Student: Which surface of the regulatory protein ArsR, from the Terrabacteria group, does this 73-residue minibinder cover?

Target: MSDWTFLTNHAQVLLCLVRKGGRMTAREIAGTVGITERAVQRILDDLEEGGYITRHRDGRQNHYEIHPDLPMRHPAQRGRAIRDLLDLLAMPDL

Starting binder: SGPLAKELYFALQSFIDNIRSPRKMRKLIRIFRVFKVEFREELEGGFGTRAQYRSIIRLSNSFIAQLQAKLAQ

Predicted starting complex, target first:
Amino acid sequence: MSDWTFLTNHAQVLLCLVRKGGRMTAREIAGTVGITERAVQRILDDLEEGGYITRHRDGRQNHYEIHPDLPMRHPAQRGRAIRDLLDLLAMPDL
Amino acid sequence: SGPLAKELYFALQSFIDNIRSPRKMRKLIRIFRVFKVEFREELEGGFGTRAQYRSIIRLSNSFIAQLQAKLAQ
């Protein structure tokens, strides 16, 4: 497999949530991105701490809400570049 | 890389091919420069490989070079 990686793992998780919707398990995200579930949980924690998402538990399924406004208050937070890129490309639902 | 990354790559290449605004070109260059810094931090945090890092740097620099060439026109 060519090693032409384009996105950071944080960017890939965020992209996954935006593209596939906020009702995904950590296992599904891990399979889509190609990293461990443990890594996904750590990335989700980082994204939530940075204000990019909020995690809701709806019974047995997680629901992730994506926040366009909060990341601007924490410029040193991971995920800033992919967020700015998606905004520039006019892909708001992405 | 996965299918979502490939989809974004093609969308980005198309966007750059058609971009006309120098302000957006300069903003996009800045975004890629930040992106390189963010991945370096990910590598130091144990999330990626050095090969993945080199790939991201190469691809980001390619996009920056394309934008810089358009700004010079």

Tutor: Its three helices cover the target's loop from W4 to T8, the helix beginning at N9 and H10, and a largely hydrophobic helical face from A81 to L89. All structures and outcomes here are computed predictions, with no experiment behind them.

Student: With the starting binder as the current lead, do the edits K6E and Q52E damage binding?

Tutor: They do; predicted binding suffers badly. Binder K6 in helix 1 rests against target W4, and Q52 in helix 3 against target T5. The variant has no reliable placement, so repulsion between the new acids and target D3 is only a guess.

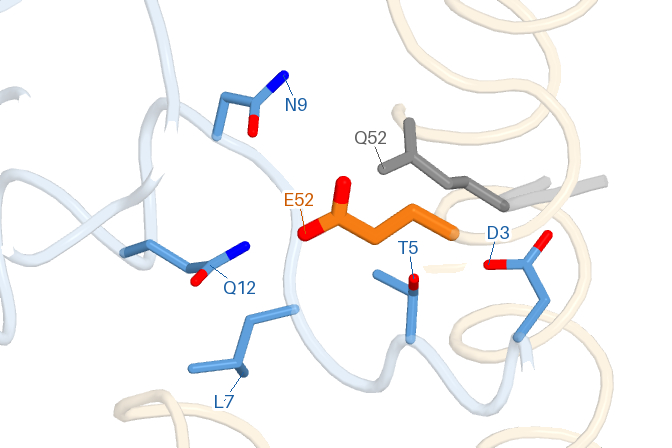
Q52E overlaid on the lead's pose, with the old side chain gray, the new one orange, and target D3, T5 and N9 blue. Dashes in these pictures mark polar contacts in a single prediction; the description keeps to bonds found in a majority of the models.

Student: Are A5K and L28F tolerated without loss of affinity?

Tutor: No, much predicted affinity is lost. Binder A5 grazes target F6, L7 and L15, while L28 in helix 2 meets target L88. Either larger side chain might crowd the interface, but the resulting pose is uncertain.

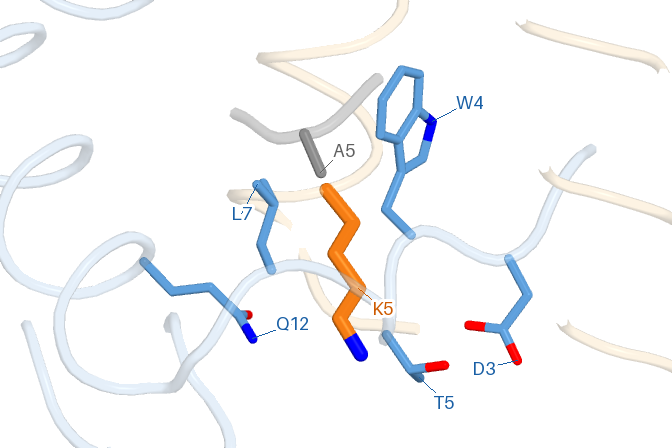
A5K near target W4, T5 and L7.

Student: Do E38P and E42I leave binding intact?

Tutor: No, they severely impair modelled binding. Both glutamates in helix 2 hydrogen-bond to the target backbone, E38 at R80 and A81, E42 at N9 and H10. Neither replacement side chain can do that, and proline may also distort the helix.

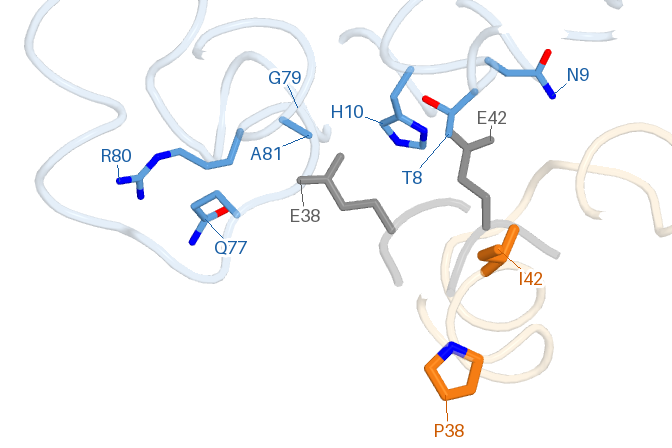
E38P and E42I overlaid near target N9, H10, R80 and A81.

Student: Do E42Y and A51N improve complementarity?

Tutor: No, predicted binding worsens greatly. Tyrosine replaces the carboxylate bonded to target N9 and H10, while binder A51 in helix 3 only brushes target D3. Without a dependable pose, the blame cannot be divided.

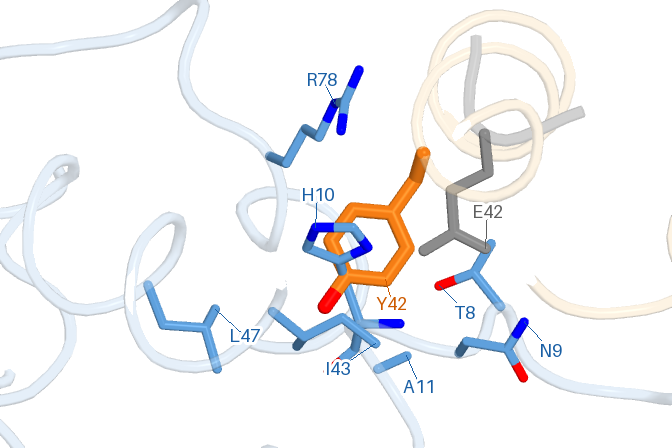
E42Y overlaid near target T8, N9 and H10.

Student: Do K6I and L59K damage binding?

Tutor: Yes, predicted binding suffers. Binder K6 and L59, in helix 3, both touch target W4, and L59 also meets target F6. Changing both may unsettle that aromatic patch, though the new contacts are unclear.

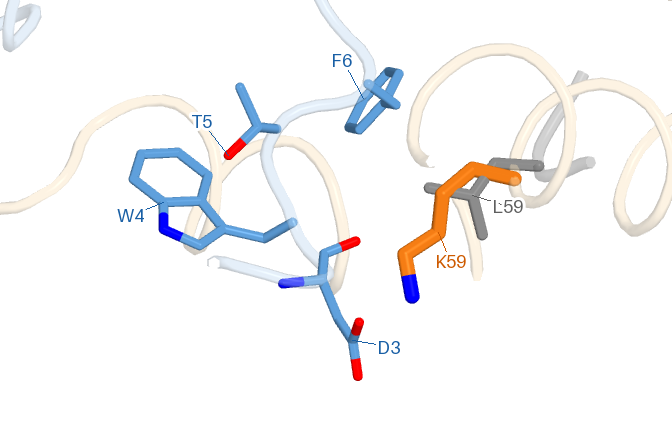
L59K beside target W4, T5 and F6.

Student: Are F15W and A51N tolerated?

Tutor: No, expected affinity drops sharply. Binder F15 in helix 1 sits against target L88 and L89, where tryptophan may be too bulky. However, no clear pose emerges, and A51N, near target D3, could contribute.

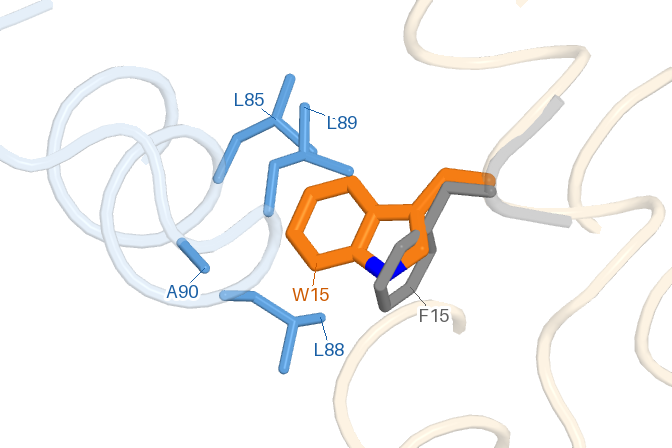
F15W overlaid near target L85, L88 and L89.

Student: Do L8V and Y9V leave binding intact?

Tutor: No, they impair predicted binding. From helix 1, L8 covers target F6 and L7, and Y9 also meets target F6. Valines reach less far and favor helices less, which may explain the loss.

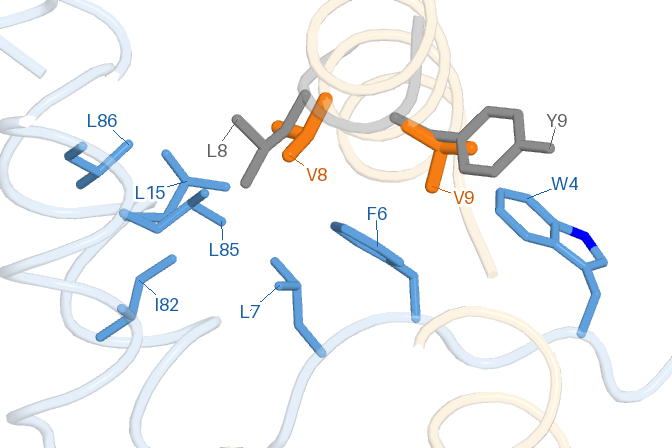
L8V and Y9V overlaid near target W4, F6 and L7.

Student: Do L8R and L12A improve the fit?

Tutor: No, modelled binding worsens. Binder L8 touches target F6 and L7, and binder L12 bridges target F6 and L85. The new arrangement is uncertain, but adding charge while removing hydrophobic bulk probably suits this greasy patch poorly.

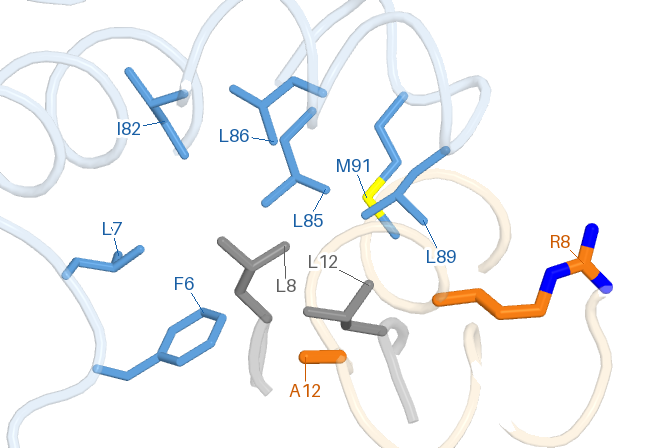
L8R and L12A overlaid near target F6, L7 and L85.

Student: Do A5Y and S55H harm binding?

Tutor: They do; computed binding weakens. Binder A5 lies close to the target's loop, and S55 in helix 3 hydrogen-bonds to the backbone of target T5. Rings may be too large here, though there is no trustworthy pose to show it.

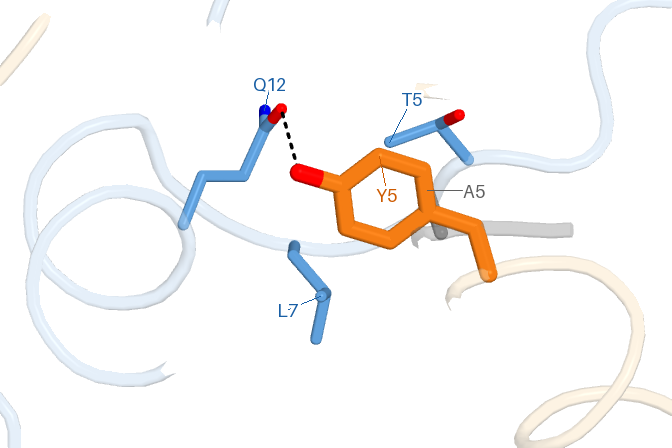
A5Y near target T5, L7 and Q12.

Student: Are A51E and S55A tolerated?

Tutor: Yes, with predicted affinity about unchanged. Binder E51 finds no steady partner, and A55 only skims target T5. Binder positions 55 and 56 lose their hydrogen bonds to that threonine, while E42 gains one to target T8. The serine seems dispensable, but the current lead stays.

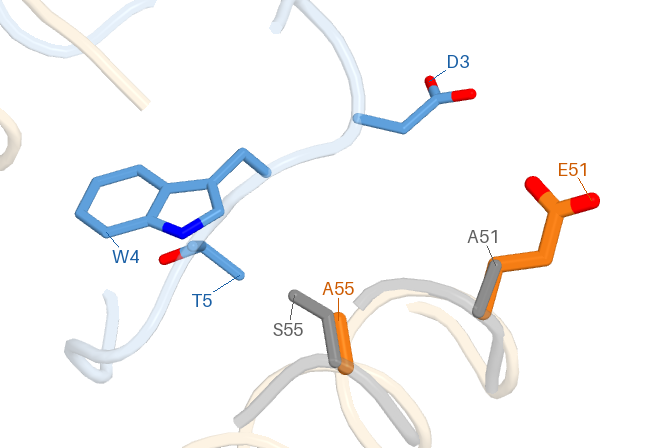
A51E and S55A beside target D3, W4 and T5.

Student: Do K6I and I56L leave binding intact?

Tutor: No, predicted binding is greatly impaired. Binder K6 touches target W4, while I56 in helix 3 lies along target T5, F6 and L7. Leucine branches differently and may fit that loop less well, but the pose is unresolved and K6I could be responsible.

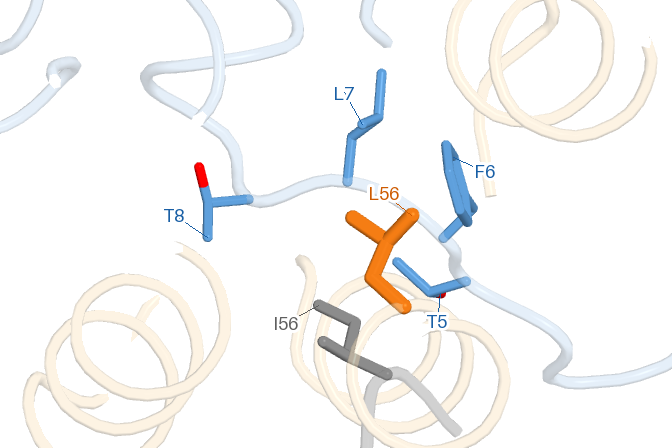
I56L overlaid near target T5, F6, L7 and T8.

Student: Do E42I and Q52V improve complementarity?

Tutor: No, modelled binding is far worse. Isoleucine cannot reproduce the glutamate's hydrogen bonds to target N9 and H10, and valine shortens the side chain meeting target T5. Both variants containing E42I fare badly, suggesting that position needs a polar group.

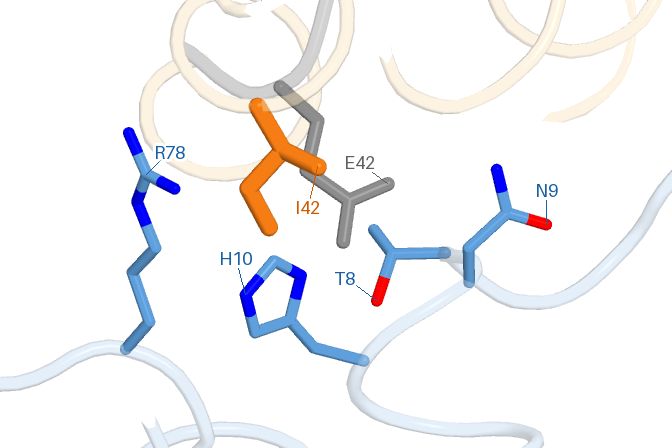
E42I overlaid near target T8, N9 and H10.

Student: Do F39A and L59N damage binding?

Tutor: They don't; predicted binding improves greatly, and this becomes the current lead. In helix 2, F39A gives up most of its contact with target T8. Where binder L59 leans on target W4 and F6, N59 hydrogen-bonds to the backbone of target D3 and T5. A short amide plausibly suits that exposed backbone better than leucine or the longer lysine. Helix 1 also gains contacts with target Q12 and T32 while losing some with target L7, R19 and K20. Neither edit can take sole credit.

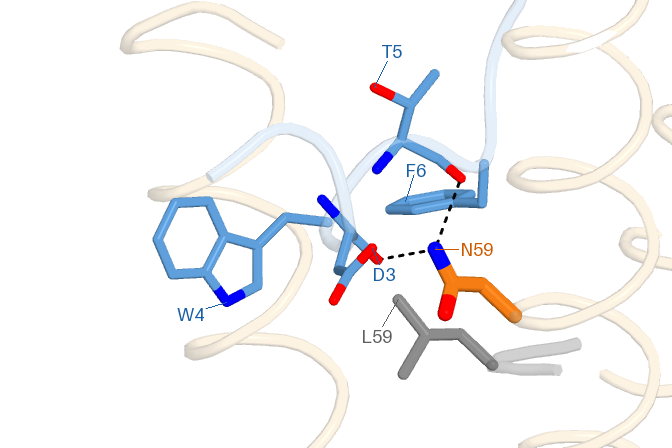
L59N beside target D3, W4, T5 and F6.

Student: On that lead, are L12V and S55A tolerated?

Tutor: Yes, and predicted affinity even improves, so both join the current lead. Binder position 12 keeps target F6 and trades target L89 for L85. Binder A55 gives up the hydrogen bond to target T5 and rests against target D3. Elsewhere, binder G2 gains a backbone bond to target V33, while salt bridges to target R78 disappear. Smaller nonpolar side chains may let the helices settle more comfortably.

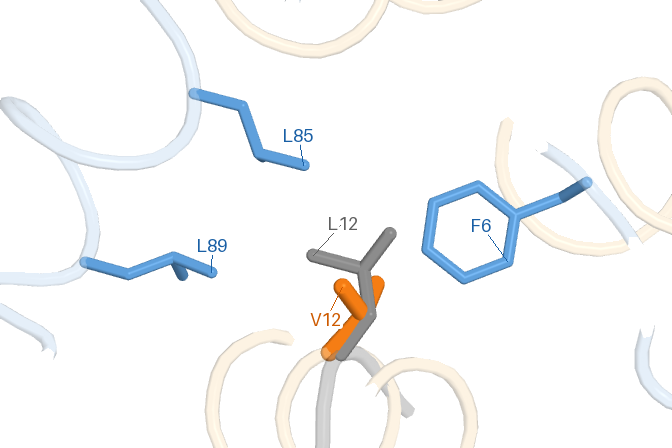
L12V among target F6, L85 and L89.

Student: Do A5Y and F47W leave binding intact?

Tutor: No, they impair modelled binding. Binder Y5 reaches beyond target T5 to W4, L7 and Q12. In the binder's loop, W47 keeps the phenylalanine's contacts with target H10, R42, I43 and D46, and its backbone bonds to target N9. Yet the binder's first three residues lose their hold on target D3, V33 and T32, which may outweigh those gains.

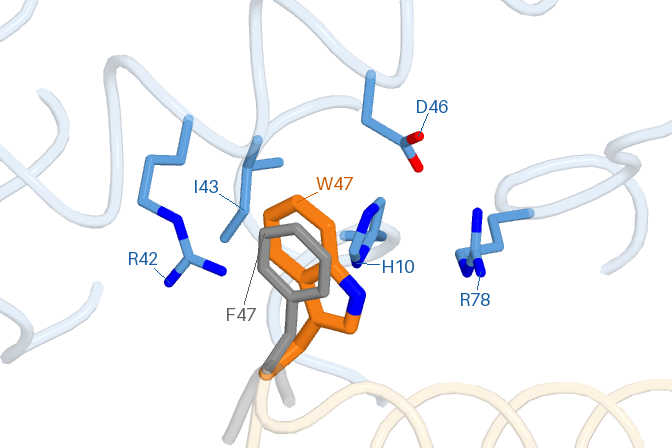
F47W near target H10, R42, I43 and D46.

Student: Do G48V and I56R improve the fit?

Tutor: No, predicted binding worsens. Binder loop position 48 hardly reaches target N9 either way. Binder R56 hydrogen-bonds to target N9 and the L7 backbone, but loses isoleucine's packing against target L7 and T8. Contacts at the binder's N-terminus also go, and valine might strain a loop that suits glycine.

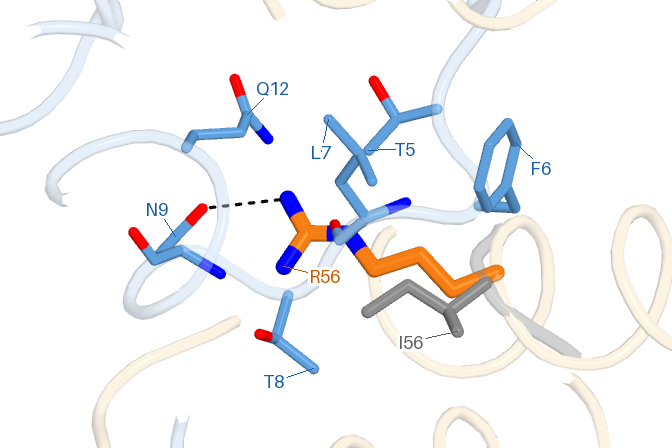
I56R beside target T5, F6, L7 and N9.

Student: Do E42Y and I56R damage binding?

Tutor: They don't; predicted binding is stable, and the current lead stays. Binder Y42 loses the bonds to the target backbone but keeps one to target H10. Here R56 preserves packing along target T5 to T8 and bonds to the L7 backbone. New links from binder E38 to target T8 and binder E41 to target R78 may compensate. The effect of E42Y apparently depends on its company.

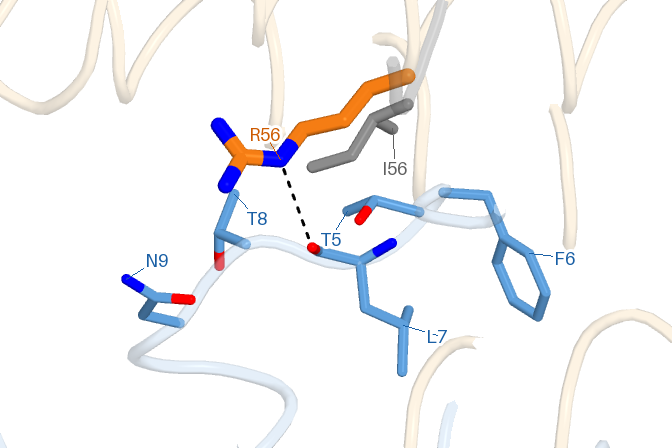
I56R alongside target T5, F6, L7 and T8.

Student: Are E41D and I56L tolerated?

Tutor: No, expected affinity falls. In helix 2, E41 scarcely touches target A76, whereas D41 forms a salt bridge with target R78. But binder L56 loses target T5, and the binder's N-terminal contacts rearrange. Both variants with I56L decline, hinting that isoleucine's shape matters.

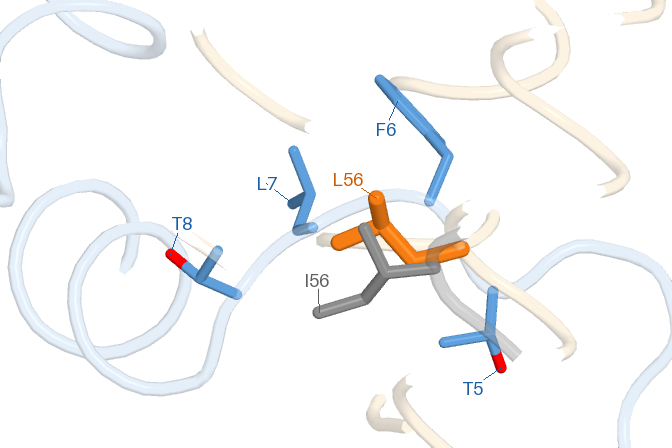
I56L beside target T5, F6, L7 and T8.

Student: Do F35Y and E42T leave binding intact?

Tutor: No, computed binding is impaired. In helix 2, Y35 gains hydrogen bonds to target T8 but loses the phenylalanine's contacts with target F6 and L85. Binder T42 touches only target T8, giving up the bonds to target N9 and H10. The new bonds seem not to repay those losses.

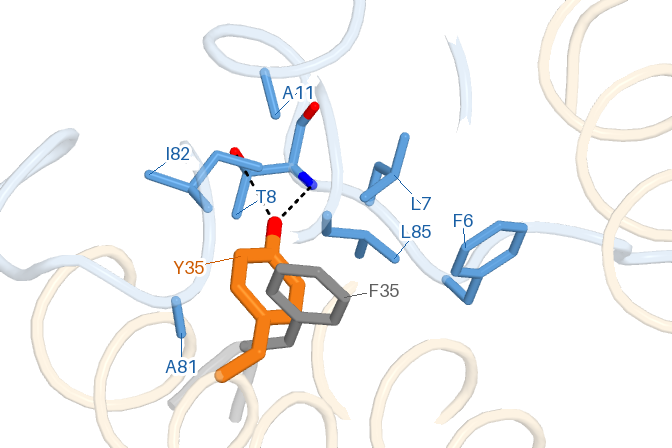
F35Y among target F6, L7, T8, I82 and L85.

Student: Which design ranks best overall?

Tutor: The one carrying L12V, F39A, S55A and L59N, with a confidently modelled interface and far better predicted binding than the start: SGPLAKELYFAVQSFIDNIRSPRKMRKLIRIFRVFKVEAREELEGGFGTRAQYRAIIRNSNSFIAQLQAKLAQ

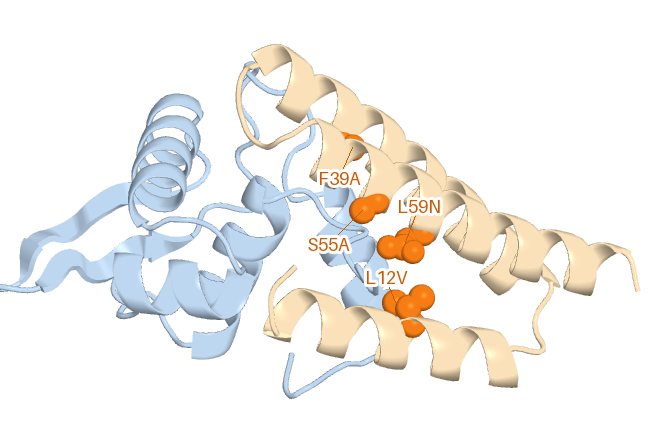
The final complex, with the target pale blue, the binder pale orange, and side chains that differ from the start as orange spheres.

Student: So what does this target want from a binder?

Tutor: The predictions favor a hydrophobic center with polar edges. Binder L8, V12, F35 and I56 gather around target F6, while binder F15, L28 and I31 cover the target helix bearing L85 and L88. At the edges, they favor side chains that hydrogen-bond to exposed backbone: asparagine at binder 59 for target D3 and T5, and glutamate at binder 42 for target N9 and H10, although tyrosine there holds up alongside I56R. Alanine suits binder positions 5, 39 and 55.

They disfavor bulk at binder position 5, replacing K6, charge or shortening at 8, isoleucine or threonine at 42, and leucine at 56. Since every variant pairs its edits, these preferences remain inferences about individual positions.